Recognition of ribosomal protein eL13 by an antibody Fv

An arginine projected from a helix at the center of the modelled binding site, its side chain flanked by antibody aromatic rings and its backbone hydrogen-bonded to a light-chain loop. It belonged to the target, large ribosomal subunit protein eL13 from a Candidatus Bathyarchaeota archaeon. All structures and outcomes described here were predicted by computation, and none was tested in the laboratory.

Target sequence: MSIKAVVYRGRRKRFGKGFSVGELKAAGLSVREALALKIPVDVRRRTSHEENIRVLREYIAIVSRKEGLKEPAPSIGSGGSD

Starting Fv: VH: EVQLVESGGGLVKPGGSLKLSCTASGFTSSFLFMSWVRQTPEKRLEWVAFIVTVNGNKYYPDTVKGRFTISRDNAENTLYLQMSSLKSEDTAIYYCARRGKNYLDYWGLGTTLTVSS VL: DIQMTQSPSSLSASLGGRVTITCKASQDILGELAWYQHKPGKGPRLLIHYADTLQPGIPSRFSGSGSGRDYSFSISNLEPEDVATYYCLQAFSEYSFGAGTKLELK

Backbone model:
Amino acid sequence: MSIKAVVYRGRRKRFGKGFSVGELKAAGLSVREALALKIPVDVRRRTSHEENIRVLREYIAIVSRKEGLKEPAPSIGSGGSD
Amino acid sequence: EVQLVESGGGLVKPGGSLKLSCTASGFTSSFLFMSWVRQTPEKRLEWVAFIVTVNGNKYYPDTVKGRFTISRDNAENTLYLQMSSLKSEDTAIYYCARRGKNYLDYWGLGTTLTVSS
Amino acid sequence: DIQMTQSPSSLSASLGGRVTITCKASQDILGELAWYQHKPGKGPRLLIHYADTLQPGIPSRFSGSGSGRDYSFSISNLEPEDVATYYCLQAFSEYSFGAGTKLELK
């Protein structure tokens, strides 16, 4: 499974080469970790888009559940994706 | 609370083999990566193995590639390091380490391997 | 391989004082740097991740900064429990540690 980062050309979205280091940091991943998970990384891009951070966080949650990793139950009312 | 406990260290002759174990207890947090890191007699820290839990991919530096194998059991309670063709340069304290939230943020107390004639 | 040059190799400082340790990477590591504390008989303890972000539960007298190839770590208001060896780690490409800095109190 591959996930893709979006970038902007003016007001239009496109898929870019990969997630920026700032986006990885916001999602709690190092570059080494991202590459080990086969997440594409663009070390030259300096932008940070909230959409990309959300995609990374969702992907991490999915791969963690797929491996059966145990997590503490969330206490209440998870935030929406809106 | 999370506890990591290494075992299986000892004295081995050059060319020999040894298997280290690391047992985890108290995990309530997920982790995506597990690693072995060693401290040499010169007090240098060196990464020697890395495993990705979700896909089982394994990574090694050139200094140990082909001689060391990282693995884990299906229950994820125990991490292993199988070492073969041991050299005097492999003498070190071996730590297991795991990525919980950031980098390698959980570490054991270490187990000592001595490789000597 | 990314080499990490850590300075100084040892430090001696007074209680309540301030010390600074540096690490220089052989190439740009884009802030992918951590600082660890290591005491005999224990495993390393992560203090700072992503160059400047304090781990939960670590006192704010520990701090980090830097970018590119050049990184710094500081301890203010030194306390007796700060006697330890400190290491930097880059996590950009594989893992590489600095050679360590042994901190002692006068």

Numbering ran sequentially along each chain. Antibody residues are marked VH or VL, and unmarked residues belong to the target. Each design was made from and compared with the reference, the best design up to that point.

The first design carried VL Y50Q + T53D. VL Tyr50, in CDR-L2, had rested against Lys25 and Leu29 and hydrogen-bonded to the backbone of Leu29 and Ser30, while VL Thr53 grazed Lys25. The design ranked worse. Glutamine retained only the Lys25 contact, aspartate stayed marginal, and VL Glu32 lost its bond to the Val31 backbone. Glutamine probably could not match tyrosine's combination of a broad ring and a far-reaching hydroxyl.

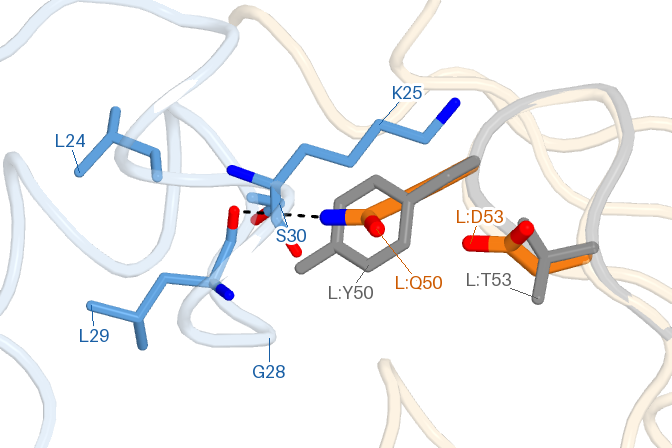
VL Y50Q + T53D near Lys25, Leu29 and Ser30, with old side chains gray, new ones orange and target residues blue. Here and below, any dashes link polar atoms that lie close in one sampled model; the text goes by what most predictions agree on, which may be fewer bonds.

In VH F31D + Y59F, the original phenylalanine had no persistent partner, and the tyrosine only brushed Arg32 and Ala36. The ranking hardly moved. VH Asp31 remained unengaged and VH Phe59 skimmed Ala36, suggesting that neither position contributed much here.

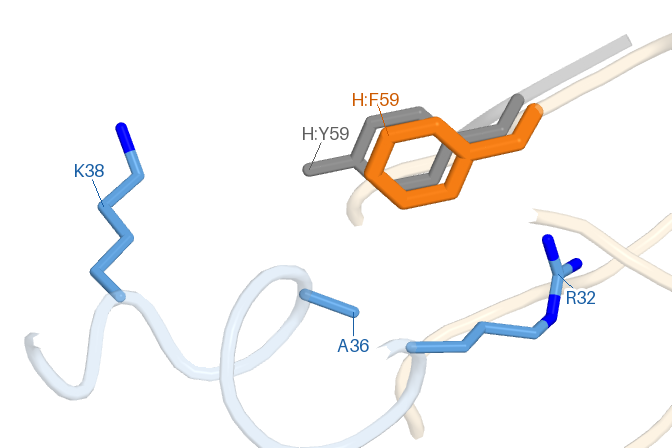
VH Y59F beside Arg32, Ala36 and Lys38.

VH T53N + VL Y50E replaced a threonine at the edge of Glu67 and the tyrosine bonded to the Leu29 and Ser30 backbone. The pair was computed to be strongly unfavorable. No reliable pose emerged, so contacts could not explain the result, although loss of VL Tyr50 was again a plausible cause.

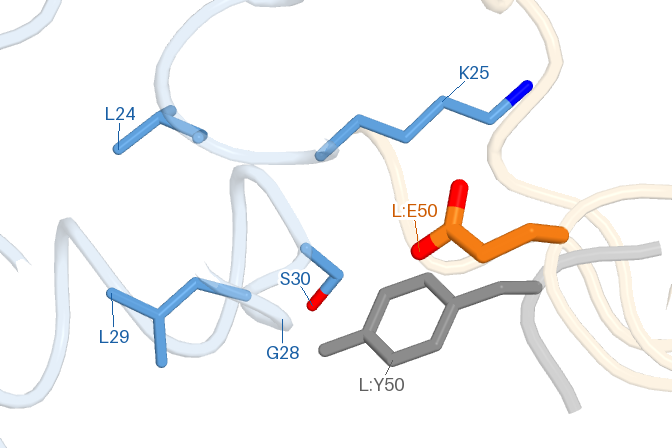
VL Y50E with Lys25, Leu29 and Ser30.

VH F50M + Y103R exchanged a CDR-H2 ring lying against Arg32 and Ala36 and a CDR-H3 ring that scarcely reached Ser30 and Glu33. This design ranked better and became the reference. Methionine touched Arg32 and Ala36 only lightly, arginine lay against Gly28, and VH Tyr59 settled onto Arg32. A flexible methionine may have eased packing around Arg32, but neither substitution was tested alone.

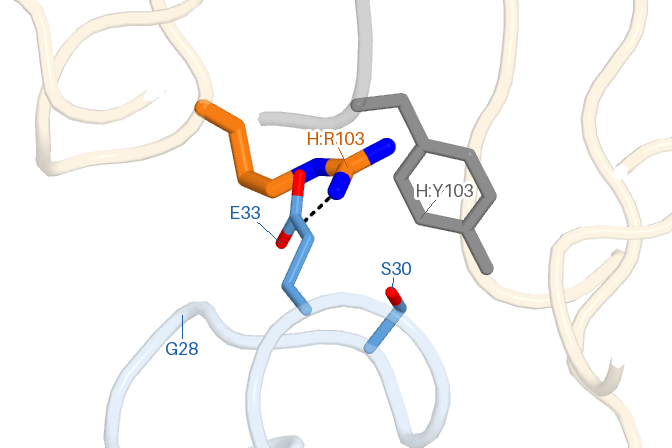
VH Y103R near Gly28, Ser30 and Glu33.

Next, VH R103Y + VL L30Y reverted the arginine beside Gly28 and enlarged a CDR-L1 leucine that contacted Val43. The combination was computed to be favorable and was carried forward. VL Tyr30 spanned Val21 and Val43, VH Tyr103 met Ser30, and VH Tyr59 drew back from Arg32. Fuller coverage of the nonpolar valines was a likely benefit, and VH Arg103 proved dispensable.

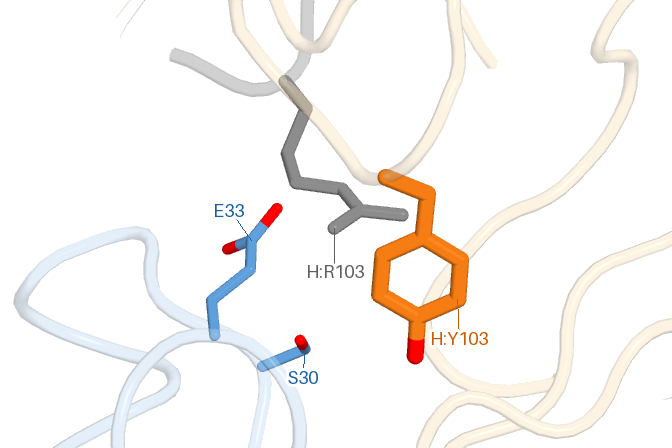
VH R103Y beside Ser30 and Glu33.

VH L32Y + VL D52G altered a leucine lightly touching Ile60 and Ser64 and an aspartate just within reach of Lys25. It ranked far worse, and the complex could not be modelled with confidence. Such slight contacts did not account for the drop. Tyrosine may have crowded the target helix, or glycine may have loosened CDR-L2.

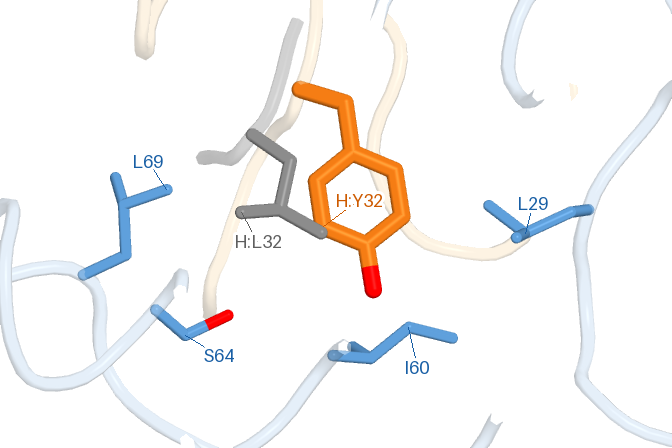
VH L32Y among Leu29, Ile60, Ser64 and Leu69.

In VH S30N + VL P56Y, the serine had rested on Leu69 and the proline had brushed the target's terminal Ser81 and Asp82. The computed effect was neutral, and the reference stood. Asparagine skirted Glu67 through Leu69 and tyrosine found no lasting partner, as might be expected at the rim of an interface.

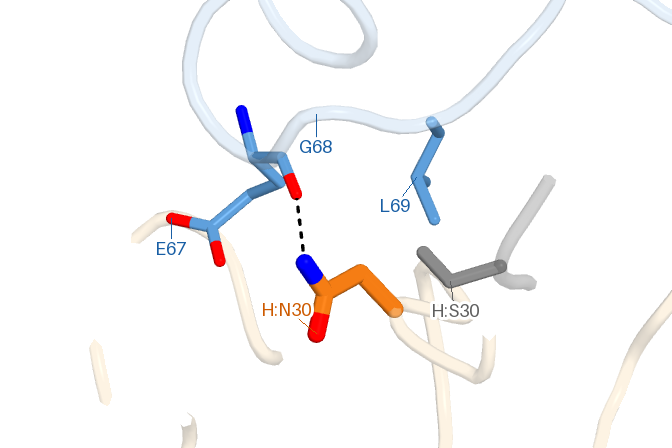
VH S30N near Glu67, Gly68 and Leu69.

VH F33D + VL E94D replaced the CDR-H1 ring covering Glu33 and Leu37 and shortened a glutamate at the fringe of Arg32. The design ranked far below the reference and gave no dependable pose. A carboxylate would presumably be repelled by Glu33 and poorly accommodated against Leu37.

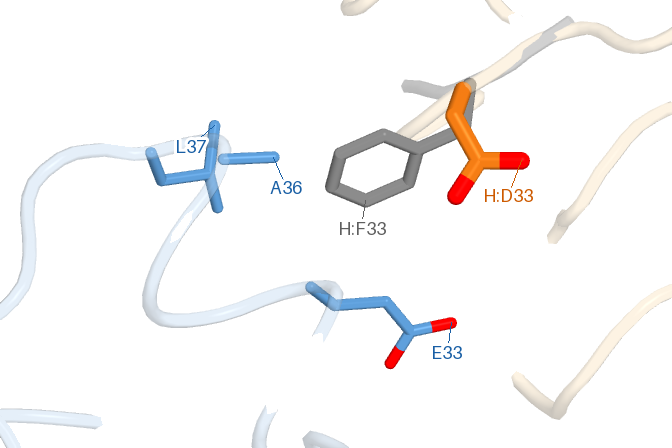
VH F33D with Glu33, Ala36 and Leu37.

Within CDR-H2, VH V54D + N57G changed a valine that contacted Val63 and an asparagine that grazed Ala36 and Lys38. These substitutions were computed to be unfavorable. The Fv shifted, VH Asp54 bonded through its backbone to Glu67, and the glycine made no stable contact. Despite new VH packing elsewhere, VL Tyr30 lost Val21 and VL Tyr50 lost its bond to Ser30. A charge probably suited the nonpolar Val63 surface poorly.

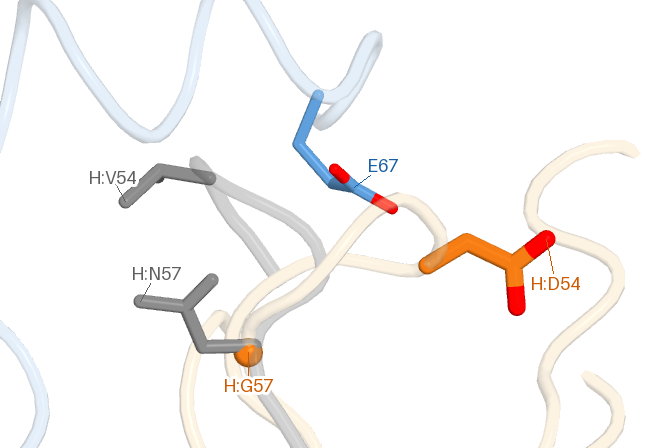
VH V54D + N57G near Glu67.

VH R99K + VL E32N involved two polar anchors. The CDR-H3 arginine had formed a salt bridge with Glu33 and bonded to the Gly28 backbone; the CDR-L1 glutamate had lain against Ser30 and Val31, bonding to the latter's backbone. The design ranked better and replaced the reference. Lysine and asparagine preserved those polar links, while VL Tyr50 gained a bond to the Gly28 backbone and VL Asp52 paired with Lys25. A neutral amide may have been easier to bury than a carboxylate, though the two contributions were not separated.

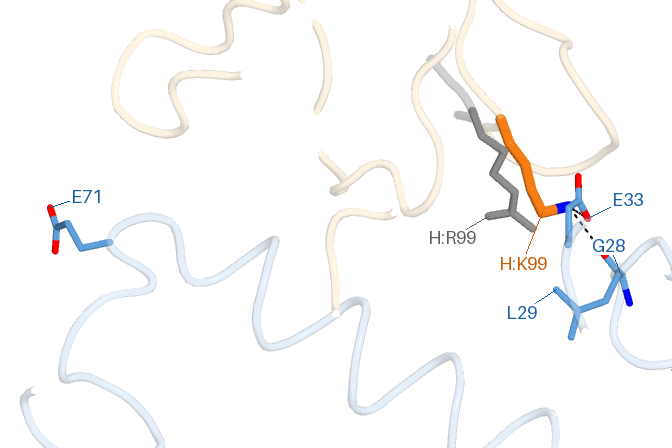
VH R99K with Gly28, Leu29 and Glu33.

VH S30D + VL F92H replaced a serine now bonded to the Ser64 backbone and a CDR-L3 ring seated on Val31 and Val43. A worse ranking followed. In a shifted pose, aspartate merely grazed Leu69 and histidine retained only Val31. The added charge or the more polar ring could have been responsible.

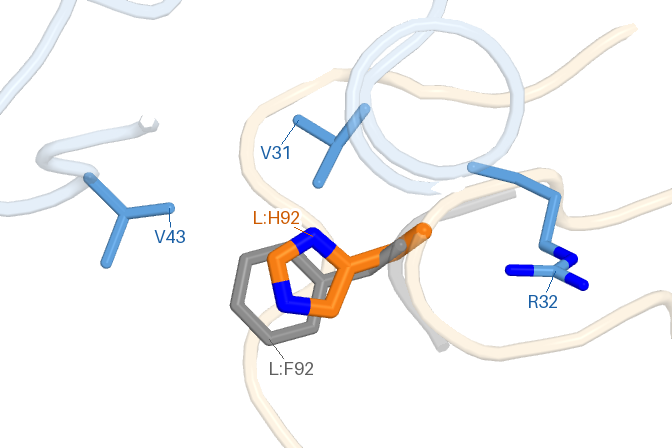
VL F92H beside Val31, Arg32 and Val43.

VH L32I + VL F92Y modified the same ring, along with a leucine then resting on Val63 and Ser64. It ranked level with the reference and was not retained. Isoleucine made only glancing contacts, whereas tyrosine kept Val31 and Val43 and added a main-chain hydrogen bond with Arg32. A small loss and a small gain may have cancelled.

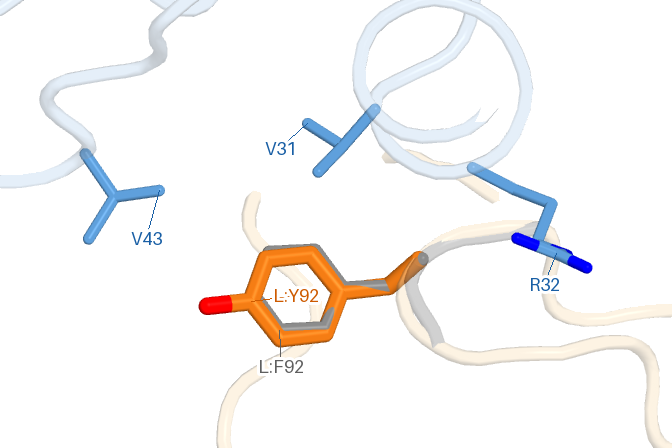
VL F92Y beside Val31, Arg32 and Val43.

VH F33Y + V54S introduced hydroxyls where phenylalanine had covered Glu33, Ala36 and Leu37 and valine had met Val63. The change was computed to be unfavorable. Those contacts persisted, and tyrosine even bonded to the Glu33 backbone, so lost contacts were no explanation. Removing water from the new hydroxyls may have cost more than the bond returned.

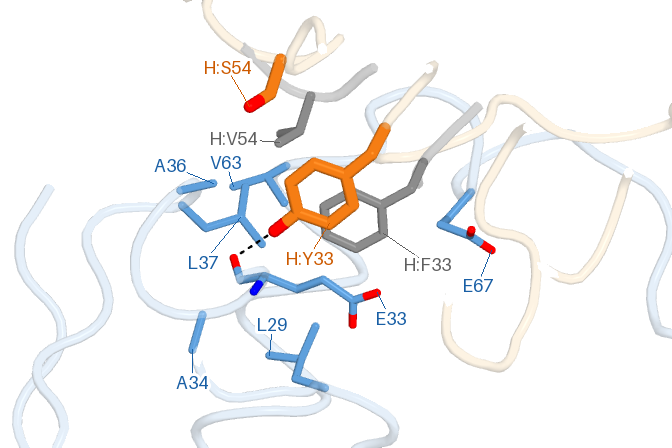
VH F33Y + V54S with Glu33, Ala36, Leu37 and Val63.

In VL Y30V + E94W, the tyrosine had bridged Val21 and Val43, and the glutamate had scarcely met Arg32. This pair ranked far worse. Valine reached only Val21, and tryptophan lay against Arg32. Reduced coverage of the valine patch was one likely cost, and the bulky indole possibly another.

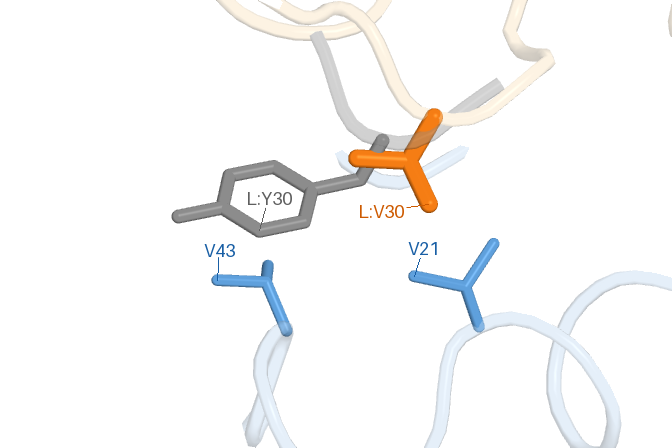
VL Y30V near Val21 and Val43.

VH Y59S + VL F92L removed one ring from Ala36 and another from Val31 and Val43. The ranking was essentially unchanged, and the reference was kept. As the pose adjusted, serine hydrogen-bonded to Arg32, while leucine held Val31 and made a main-chain bond with Arg32. Loss of the Val43 contact here thus seemed tolerable, perhaps offset by the new bonds.

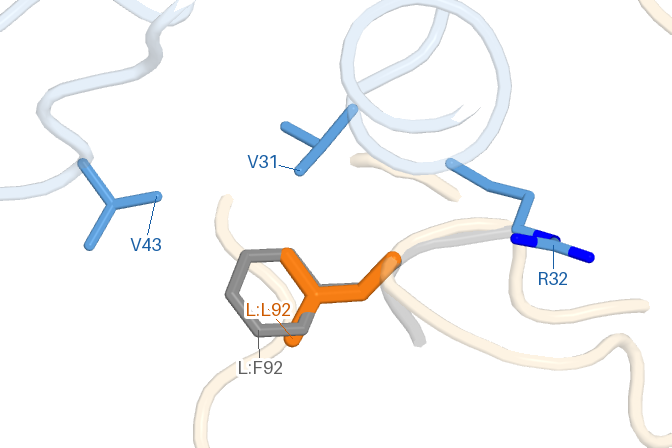
VL F92L beside Val31, Arg32 and Val43.

VH S30A + VL D52S took away the hydroxyl bonded to the Ser64 backbone and the carboxylate paired with Lys25. The design was computed to be neutral and was not adopted. The Fv moved, alanine rested on Ser64, and serine had no regular partner. Both polar links probably added little because water competed for them.

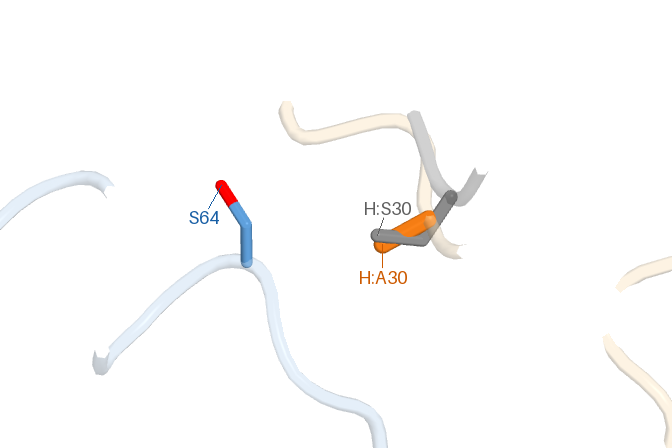
VH S30A next to Ser64.

VH F33I + V52L exchanged the ring over Glu33, Ala36 and Leu37 and lengthened a valine touching Ala36. The computed effect was highly unfavorable. In a displaced pose, isoleucine reached only Glu33 and leucine stayed on Ala36; Arg32 lost VL Tyr95 but gained a salt bridge with VL Glu94. A branched side chain probably could not cover the helix as a flat ring had, although the larger leucine may also have interfered.

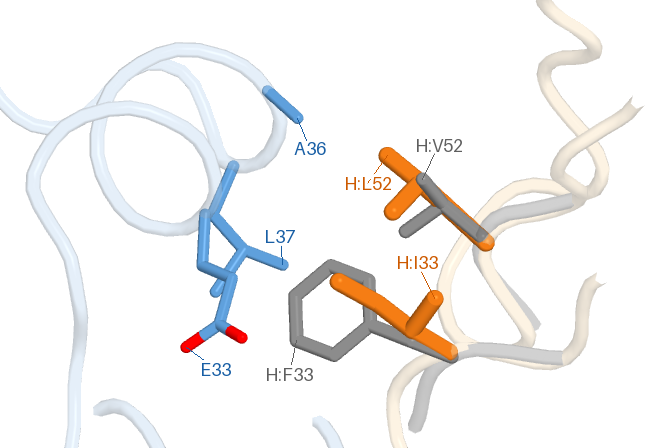
VH F33I + V52L with Glu33, Ala36 and Leu37.

The best design overall carried VH F50M + R99K and VL L30Y + E32N. It ranked far better than the starting Fv, and its interface was predicted with confidence.

Final Fv: VH: EVQLVESGGGLVKPGGSLKLSCTASGFTSSFLFMSWVRQTPEKRLEWVAMIVTVNGNKYYPDTVKGRFTISRDNAENTLYLQMSSLKSEDTAIYYCARKGKNYLDYWGLGTTLTVSS VL: DIQMTQSPSSLSASLGGRVTITCKASQDIYGNLAWYQHKPGKGPRLLIHYADTLQPGIPSRFSGSGSGRDYSFSISNLEPEDVATYYCLQAFSEYSFGAGTKLELK

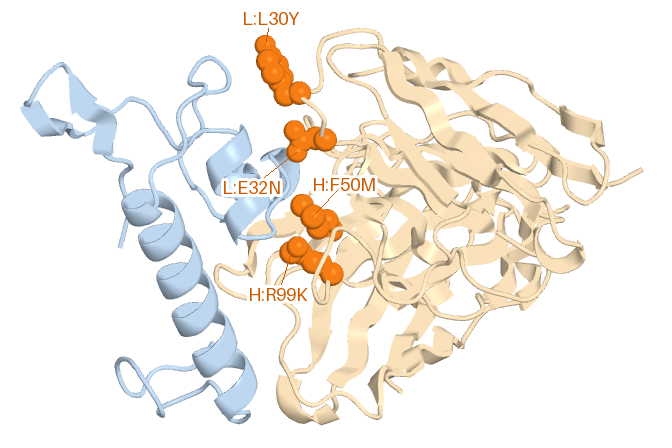
The final complex, with the target pale blue, the Fv pale orange and side chains differing from the start as orange spheres.

Because substitutions came in pairs, the preferences of single positions remained inferences. The predictions favored nonpolar cover for the target's helices: phenylalanine at VH 33 over Glu33, Ala36 and Leu37, valines at VH 52 and 54, and leucine or isoleucine at VH 32. The patch formed by Val21, Val31 and Val43 was best served by tyrosine at VL 30 and phenylalanine, tyrosine or leucine at VL 92. Methionine at VH 50 was well accommodated beside Arg32.

Along the backbone from Gly28 to Val31, the predictions favored hydrogen-bonding partners: tyrosine at VL 50, asparagine at VL 32, and lysine at VH 99, which also paired with Glu33. They disfavored designs that replaced VH Phe33 or VL Tyr50, put a polar side chain at VH 54, introduced tyrosine at VH 32, or shrank VL 30 to valine.